# A nanobody against an antirepressor C-terminal domain

An aspartate closed the target chain, placing negative charge at the tip of a short tail, just beyond a glutamate and a methionine. Nearby lay a loop bearing asparagine and arginine, and strands presenting leucine, tyrosine and glutamine. This surface belonged to an antirepressor C-terminal domain-containing protein from Bacillota, possibly one domain of a longer chain.

Target sequence: MNDVLNVTATQIDDMKHCIGFAIQRVKRGKYKAYRNRYIASDDNRGWDDLVSKGLARKQSFKNGSGENPQLYYLSEEGFRFLGGLLEVKITEMD

Starting nanobody: DVQLVESGGGLVQPGGSLRLSCAASESISPGSLMAWYRQGPGEQRELVAVIIGRRSTAYADSVKGRFTISRDNAKNMVYLLMSNLRPEDTAVYYCNRDENAPWGQGTQVTVSS

Modelled complex:
Amino acid sequence: MNDVLNVTATQIDDMKHCIGFAIQRVKRGKYKAYRNRYIASDDNRGWDDLVSKGLARKQSFKNGSGENPQLYYLSEEGFRFLGGLLEVKITEMD
Amino acid sequence: DVQLVESGGGLVQPGGSLRLSCAASESISPGSLMAWYRQGPGEQRELVAVIIGRRSTAYADSVKGRFTISRDNAKNMVYLLMSNLRPEDTAVYYCNRDENAPWGQGTQVTVSS
């Protein structure tokens, strides 16, 4: 059997927020993500853990005030993983 | 590796507009991040705009409201529409999929009165 990746409830909520997930927008078992981004003010332990597991990706994002916020987004595997947990097929909206 | 070729730079007056293009040598993953960076004289390269997938964009504060990133996956192109250009926008502009990937030659934008 496949190992279950360990993610926390907070990480699941963050992944849902990242793609704007709402149960009322699920149609016939499908959700079309209208966004895929999460901006953190600094490195984020929960998101970095998701990155290490291949469920998310990370890009440094300099804002012009010298701060170095981090941009996180779900990978294709992250879409599949979250979709499996929510029993919804998740794809990017056209 | 995917090669990226930047074009569309040039000399423009303050307040002017330019559209930069980034041609990819092969298909860009539809859900991937693409970005524009710039490097001014004697400066470090900085990220100015990103697009993730088709719709998710983010911009550096210095260019918000003036620059627009877009992509055309069918043509393997990424664009940067620059409006209301200022002298401080003078730089070599690069596109890339992340800061650790090989860089192209870039395209020079010079904003001068």
């Amino acid at each position: 059997m496949n190992d279950v990746l360990n993610v926390t409830a907070t990480q699941i909520d963050d992944m849902k927020h990242c793609i704007g997930f709402a149960i009322q927008r699920v149609k016939r078992g499908k959700y079309k993500a209208y966004r895929n981004r999460y901006i953190a003010s600094d490195d984020n332990r929960g998101w970095d853990d998701l990155v290490s597991k291949g469920l998310a990706r990370k890009q440094s994002f300099k804002n012009g005030s010298g701060e170095n916020p981090q941009l996180y987004y779900l990978s294709e595997e992250g879409f599949r993983f979250l979709g499996g947990l929510l029993e919804v097929k998740i794809t990017e909206m056209d | 590796d995917v090669q990226l070729v930047e074009s569309g730079g040039g000399l423009v007056q303050p307040g002017g507009s330019l559209r930069l293009s980034c041609a990819a040598s092969e298909s860009i993953s539809p859900g991937s991040l693409m970005a524009w960076y710039r490097q001014g004289p004697g400066e470090q390269r900085e990220l100015v705009a990103v697009i993730i997938g088709r719709r998710s964009t983010a911009y550096a504060d210095s260019v918000k409201g003036r620059f627009t990133i877009s992509r055309d996956n069918a043509k393997n192109m990424v664009y940067l529409l620059m409006s209301n250009l200022r002298p401080e926008d003078t730089a070599v502009y690069y596109c890339n999929r992340d800061e650790n990937a090989p860089w192209g030659q870039g395209t020079q934008v010079t904003v001068s009165s």

All structures and binding changes described here were computed from modelled interfaces, and none was measured. Numbering runs sequentially along each chain rather than following an antibody scheme, and residues belong to the nanobody unless marked as the target's.

Initially, CDR2 supplied most contacts, reaching from target Asn36 and Leu71 to the tail. Leu33 in CDR1 lay against target Gln59 and Tyr73. In the framework, Tyr37 hydrogen-bonded to target Gln59 and Leu47 rested on target Phe61. Each step was made on, and compared with, the best design so far.

## Gly53Asp and Asp98Tyr

Together, Gly53Asp and Asp98Tyr were predicted to impair binding. Gly53 in CDR2 had grazed target Glu92, and Asp98 in CDR3 had grazed target Gln59. The variant had no reliable placement, though an aspartate beside the acidic tail may have been repelled.

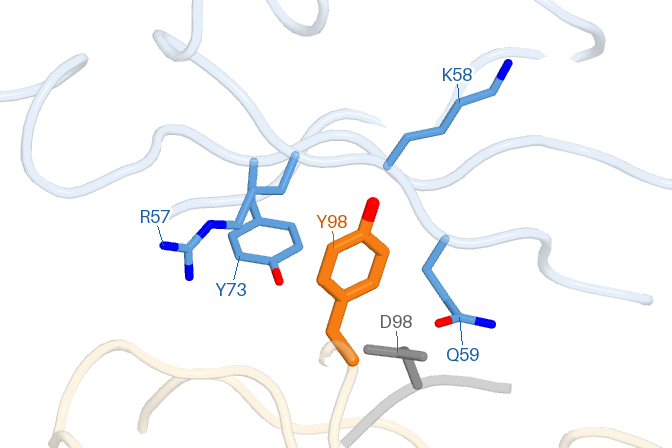
Asp98Tyr, overlaid on the earlier pose near target Gln59 and Tyr73, with the old side chain gray, the new orange and target residues blue. Only one of the repeated predictions is pictured each time, with dashes for its possible hydrogen bonds; the text follows the consensus of the predictions, so the two can differ.

## Ile52Tyr, Ser56Tyr and Tyr59His

These three CDR2 replacements were predicted to impair binding severely, leaving no dependable pose. Ile52 had nestled against target Asn36, Leu71 and Tyr73, while Ser56 hydrogen-bonded to the backbone of that asparagine. Two tyrosines may have overcrowded this area. Tyr59 had only brushed target Phe61.

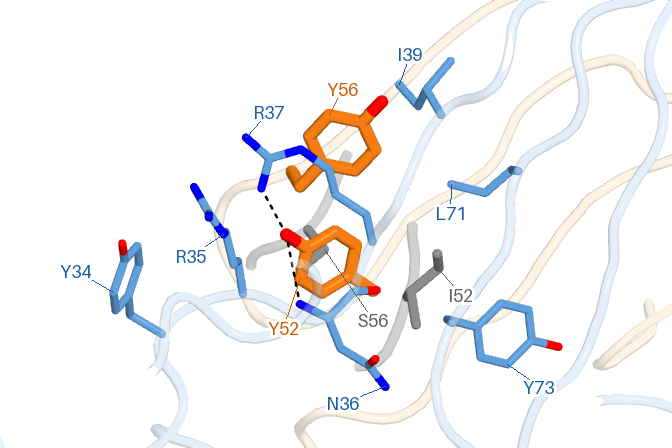
Ile52Tyr and Ser56Tyr near target Asn36, Leu71 and Tyr73.

## Arg54Lys and Ser56Thr

The conservative pair Arg54Lys and Ser56Thr was predicted to improve binding. Lys54 kept arginine's backbone hydrogen bond to target Glu92, added packing there, and formed a salt bridge with target Asp94. Thr56 retained the hydroxyl and serine's contacts, although Val50 lost its packing on target Leu71. Charge pairing plausibly helped, but neither replacement was tested alone. Both were carried forward.

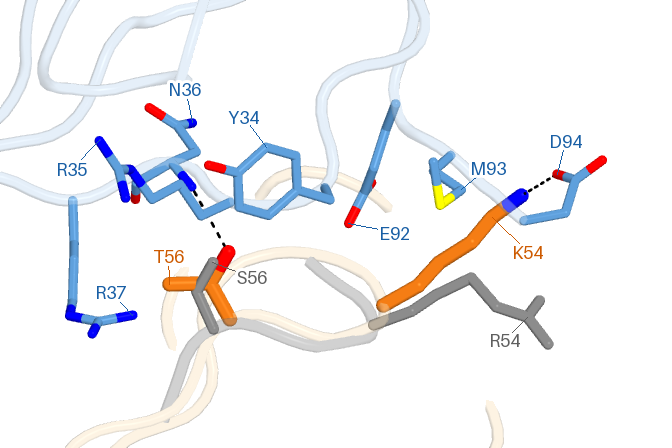
Arg54Lys and Ser56Thr with target Asn36, Glu92 and Asp94.

## Leu33Val, Gly53Ala, Arg55Ile and Tyr59Ala

A large predicted impairment followed these four replacements, and the complex could not be placed reliably. Arg55 had lain against target Tyr34 and Met93 and hydrogen-bonded to the backbone of target Asp94. Isoleucine offered neither its charge nor its side-chain donors, one possible cause among several.

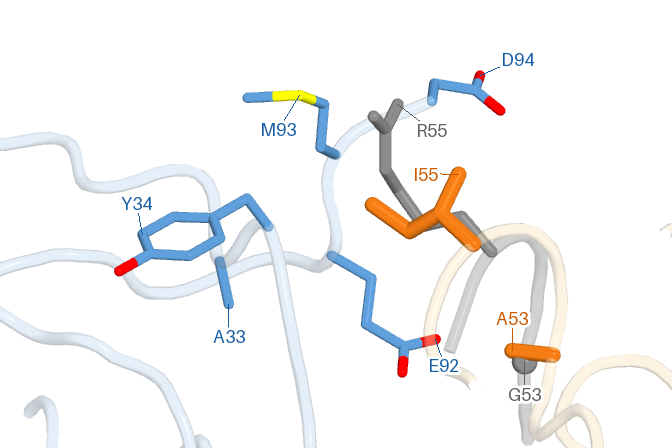
Arg55Ile and Gly53Ala near target Tyr34, Glu92 and Asp94.

## Gly31Tyr, Ile52Gln, Thr56Leu and Thr57Tyr

This set was predicted to impair binding heavily, with no settled pose. Glutamine made position 52 polar where isoleucine had met target Leu71 and Tyr73, while Leu56 lacked a hydroxyl for the target's Asn36 backbone. Both tyrosines added bulk where contact had been slight.

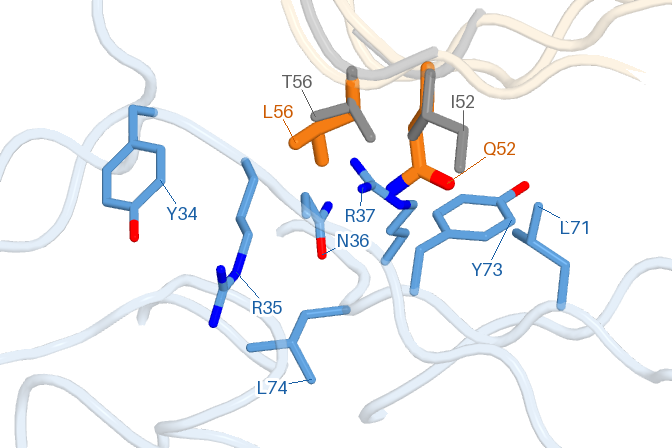
Thr56Leu and Ile52Gln, overlaid on the earlier pose near target Asn36 and Tyr73.

## Leu33Asn and Gly53Asp

With Leu33Asn and Gly53Asp, predicted binding was greatly impaired and the pose became uncertain. A polar amide replaced the leucine lying on target Gln59 and Tyr73, and negative charge again appeared near target Glu92. Either could have contributed.

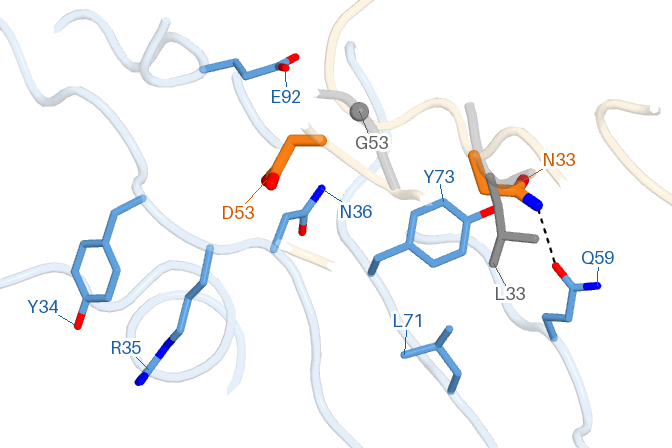
Leu33Asn and Gly53Asp near target Gln59, Tyr73 and Glu92.

## Pro30Gln, Leu33Gly, Lys54Gly and Tyr59Phe

These four replacements were predicted to improve binding. Where Pro30 had made no steady contact, Gln30 lay against target Glu92 and hydrogen-bonded to its backbone. Gly33 traded leucine's packing for a backbone hydrogen bond to target Tyr73. Gly54 gave up lysine's contacts, salt bridge included, and Phe59 still only brushed target Phe61.

Elsewhere, the Gly31 backbone bonded to target Glu92, Leu47 reached target Gln59, and Val50 regained target Leu71. Removing the leucine may have let CDR1 settle closer, though no single replacement could be credited. All four were kept.

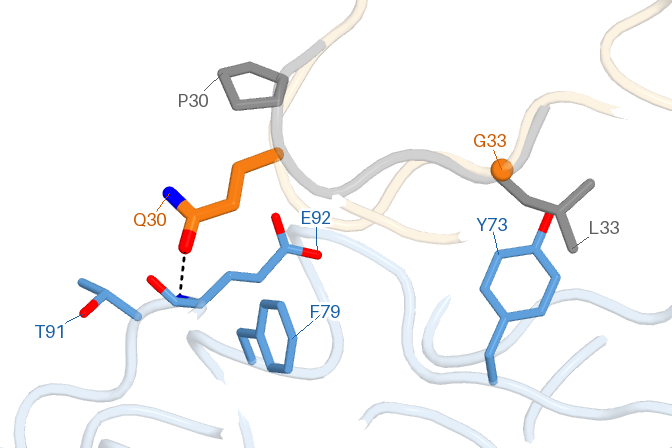
Pro30Gln and Leu33Gly near target Tyr73 and Glu92, with the old binder overlaid on the new pose.

## Ser29Asn, Ser32Asp and Arg55Asn

The model predicted that this trio would impair binding sharply, and found no convincing pose. The two CDR1 serines had been marginal contacts. Asparagine at position 55 was shorter than arginine and neutral, so it may have lost hold of the target's acidic tail.

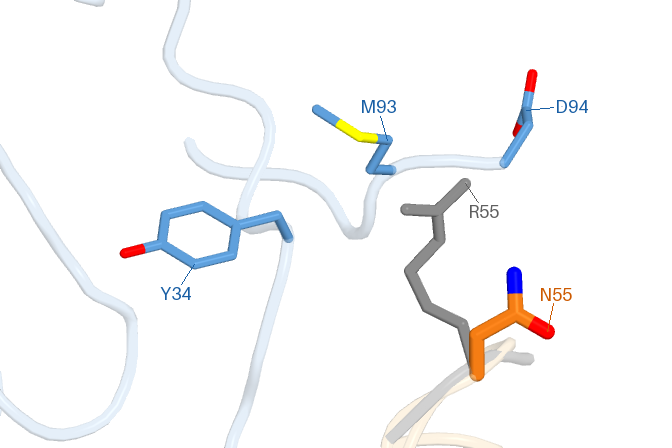
Arg55Asn, overlaid on the earlier pose near target Tyr34, Met93 and Asp94.

## Ser29Ala, Thr57Gly and Ala58Tyr

Predicted binding was badly impaired by these replacements, and the placement was unreliable. Thr57 had made a backbone hydrogen bond to target Arg37, and Ala58 had fitted against target Phe61. Glycine may have loosened this stretch of CDR2, or tyrosine may have outgrown alanine's space.

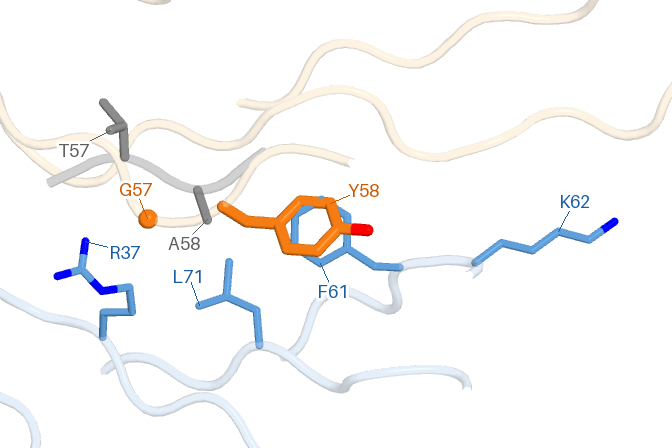
Ala58Tyr and Thr57Gly, overlaid on the earlier pose near target Arg37 and Phe61.

## Ala35Tyr and Gly53Ile

Ala35Tyr in CDR1 and Gly53Ile in CDR2 were predicted to impair binding strongly. The original residues had only skimmed target Gln59 and Glu92, respectively. With no trustworthy pose for the variant, contacts did not explain the loss.

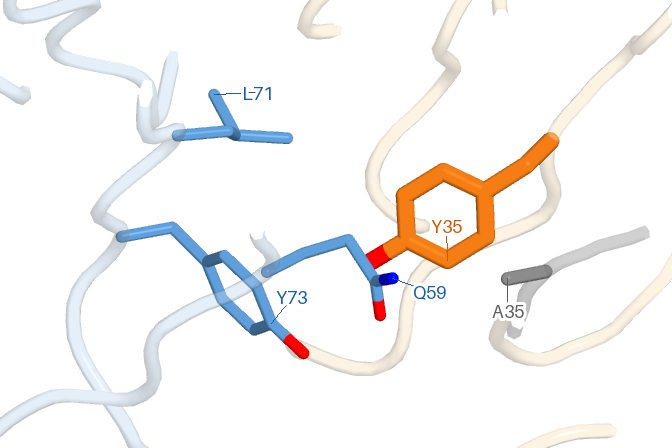
Ala35Tyr near target Gln59, Leu71 and Tyr73.

## Ala35Val, Val50Gly, Gly53Gln and Gly54Ile

This combination brought a large predicted impairment and no clear pose. Val50 had covered target Gln59 and Leu71, so glycine probably left a gap. The other replacements enlarged residues with little or no target contact.

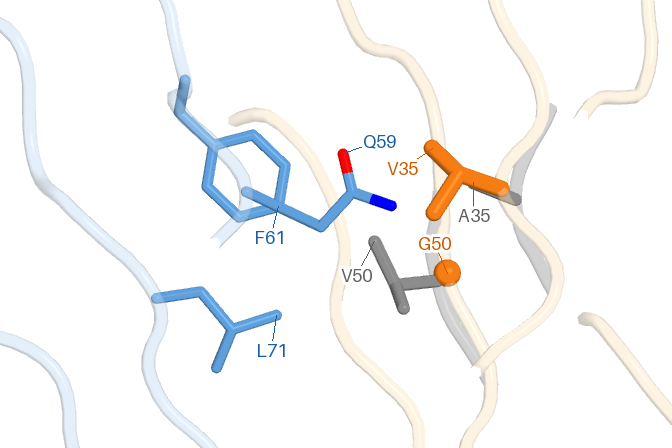
Val50Gly and Ala35Val, overlaid on the earlier pose near target Gln59 and Leu71.

## Gln30Ser, Gly31Thr, Arg55Phe and Thr56Glu

These replacements were predicted to impair binding. Ser30 still hydrogen-bonded to target Glu92 but no longer packed there, and Thr31 exchanged a backbone bond to that glutamate for contact with target Phe79. Phe55 lay against target Asp94 without arginine's hydrogen bond. Glu56 gained a salt bridge with target Arg37 but lost the bond to target Asn36.

Ser29 also bonded to target Glu76, while Arg97 came close to the like-charged target Arg57. The new contacts apparently did not repay the losses.

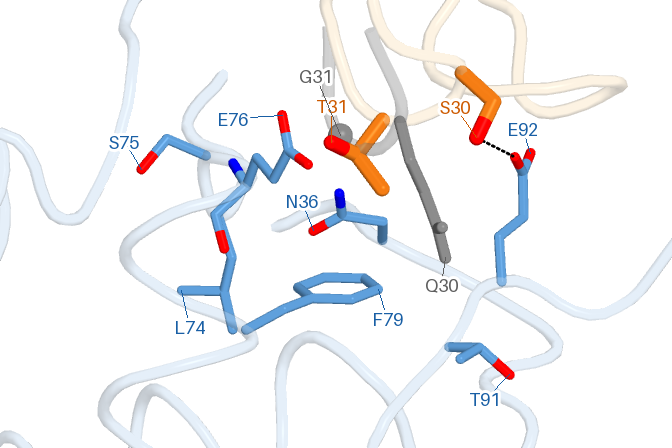
Gly31Thr and Gln30Ser near target Glu76, Phe79 and Glu92.

## Gln30Ser, Gly33Leu and Thr56Ser

A steep predicted impairment accompanied these three replacements. Ser30 scarcely reached target Glu92, and the restored Leu33 packed against target Tyr73 in place of glycine's backbone bond. Leu47, Thr57 and Ala60 lost contacts with target Gln59, Arg37 and Phe61, respectively. Ser56 kept its hydrogen bond to target Asn36, making the CDR1 changes the likelier cause.

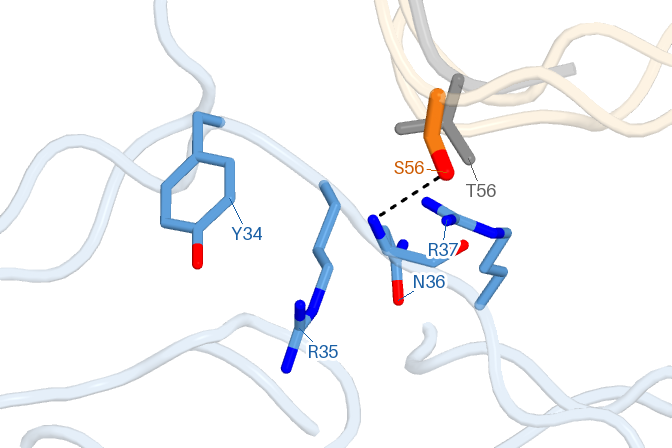
Thr56Ser beside target Arg35, Asn36 and Arg37.

## Gly31Ile, Gly33Thr, Ile52Leu and Asp98Phe

Binding was predicted to be greatly impaired by this set, which yielded no dependable pose. Gly31 and Gly33 had bonded through their backbones to target Glu92 and Tyr73, and branched side chains may have obstructed that approach. Leu52 preserved hydrophobicity but changed the shape offered to target Leu71 and Tyr73.

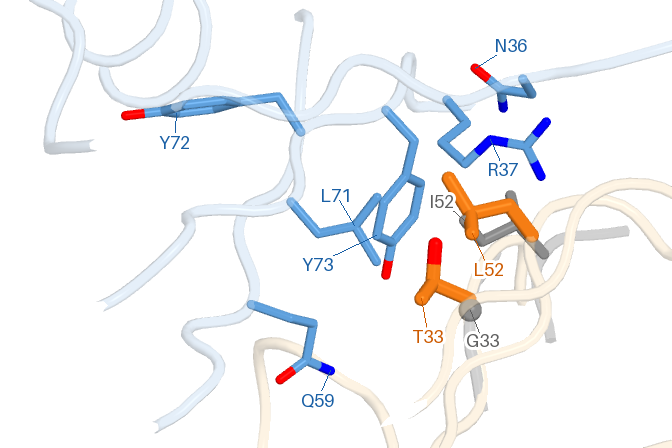
Ile52Leu and Gly33Thr, overlaid on the earlier pose near target Leu71 and Tyr73.

## Gln30Ser, Arg55Gly and Phe59Tyr

The prediction for this trio was a severe impairment, with the nanobody's position unresolved. Gln30 had held target Glu92, and Arg55 target Met93 and Asp94. Shortening both probably released the tail from two sides, whereas position 59 had been peripheral.

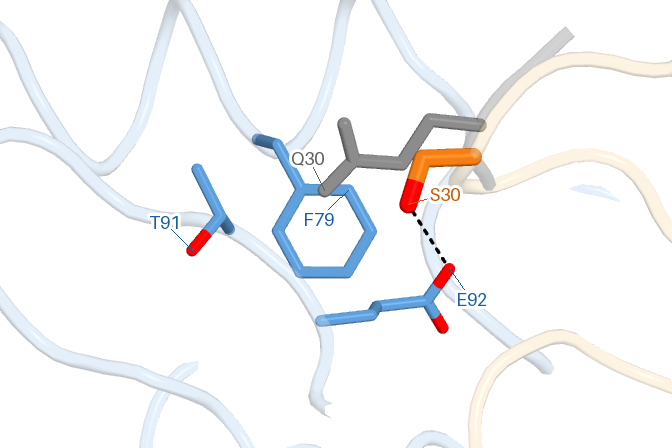
Gln30Ser near target Phe79, Thr91 and Glu92.

## Ser29Lys, Gly53Tyr and Thr56Ser

Together, these replacements were predicted to improve binding greatly. Tyr53 lay across target Glu92 and Asp94, where glycine had made only glancing contact. The Gly54 backbone bonded to target Glu92, and framework Arg71 gained a salt bridge with target Asp94, although Arg55 left target Met93. Ser56 kept the bond to target Asn36, and Lys29 made no steady contact.

The flat ring may have given the tail a surface that the aspartate, alanine, isoleucine and glutamine tried there could not, but its contribution was not isolated. All three replacements were carried forward.

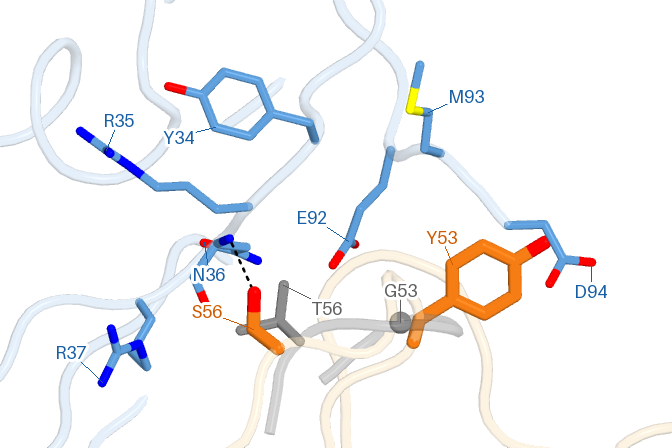
Gly53Tyr and Thr56Ser with target Asn36, Glu92 and Asp94.

## Ser32Tyr and Ile52Thr

Ser32Tyr with Ile52Thr was predicted to impair binding substantially. Tyr32 gained packing on target Arg57, and Ser56 on target Asn36. However, the smaller, more polar Thr52 kept only target Tyr73 of isoleucine's partners, and both Gln30 and Gly31 lost their bonds to target Glu92. The added bulk may have displaced CDR1.

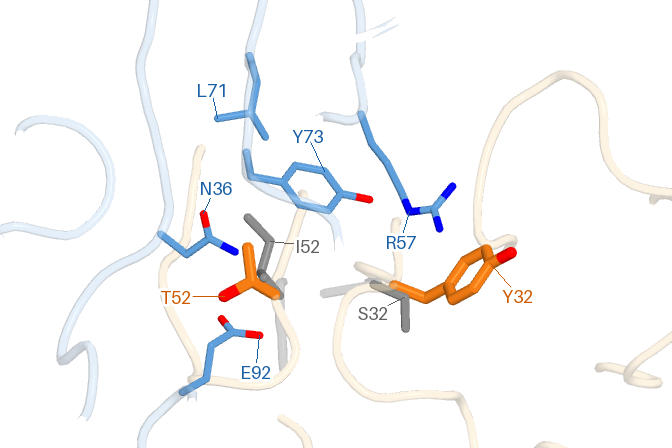
Ile52Thr and Ser32Tyr near target Arg57, Leu71 and Tyr73.

## Ser56Ala and Thr57Val

Though modest in size, Ser56Ala and Thr57Val were predicted to impair binding profoundly, leaving no reliable pose. Each removed a hydroxyl. Thr57 had only grazed target Arg37, so losing the bond from Ser56 to the target's Asn36 backbone was the more evident explanation.

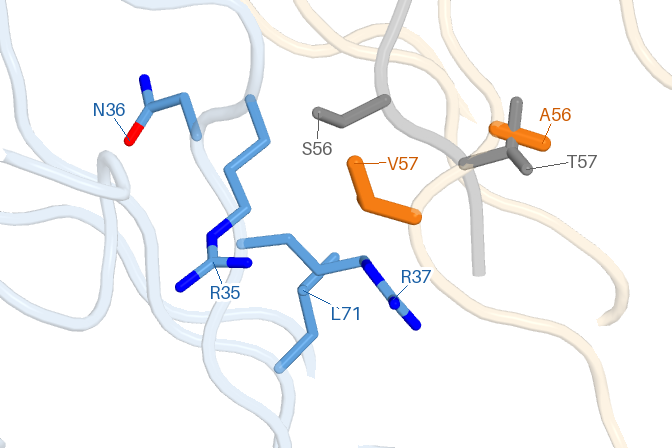
Ser56Ala and Thr57Val, overlaid on the earlier pose near target Asn36 and Arg37.

## The resulting design

The best design overall came from the Ser29Lys, Gly53Tyr and Thr56Ser step. It was predicted to bind far better than the start, with a confidently modelled interface. Its net replacements were Ser29Lys, Pro30Gln, Leu33Gly, Gly53Tyr, Arg54Gly and Tyr59Phe.

Final nanobody: DVQLVESGGGLVQPGGSLRLSCAASESIKQGSGMAWYRQGPGEQRELVAVIIYGRSTAFADSVKGRFTISRDNAKNMVYLLMSNLRPEDTAVYYCNRDENAPWGQGTQVTVSS

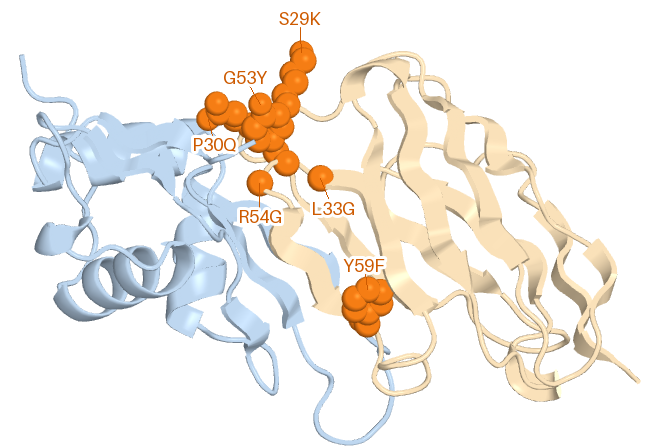
The whole final complex, with the target pale blue, the binder pale orange and side chains differing from the start as orange spheres.

## What the target wanted from a binder

The predictions favored surrounding the target's acidic tail. Gln30 and the backbones of Gly31 and Gly54 bonded to target Glu92, Tyr53 supplied an aromatic surface, and Arg55 and Arg71 paired with target Asp94. Position 56 suited a small hydroxyl side chain, serine or threonine, directed at the target's Asn36 backbone.

Across target Gln59, Phe61, Leu71 and Tyr73, the predictions favored nonpolar side chains: Leu47, Val50, Ile52, Ala58 and Ala60. Tyr37 and the Arg97 backbone added hydrogen bonds to target Gln59.

Disfavored designs included those that put an acid at position 53, replaced Ile52 or Arg55, shortened Gln30, removed the hydroxyl at 56, or added bulk at positions 31 to 33 once Gly33 was in place. Because every step combined replacements, these preferences remained inferences about individual positions.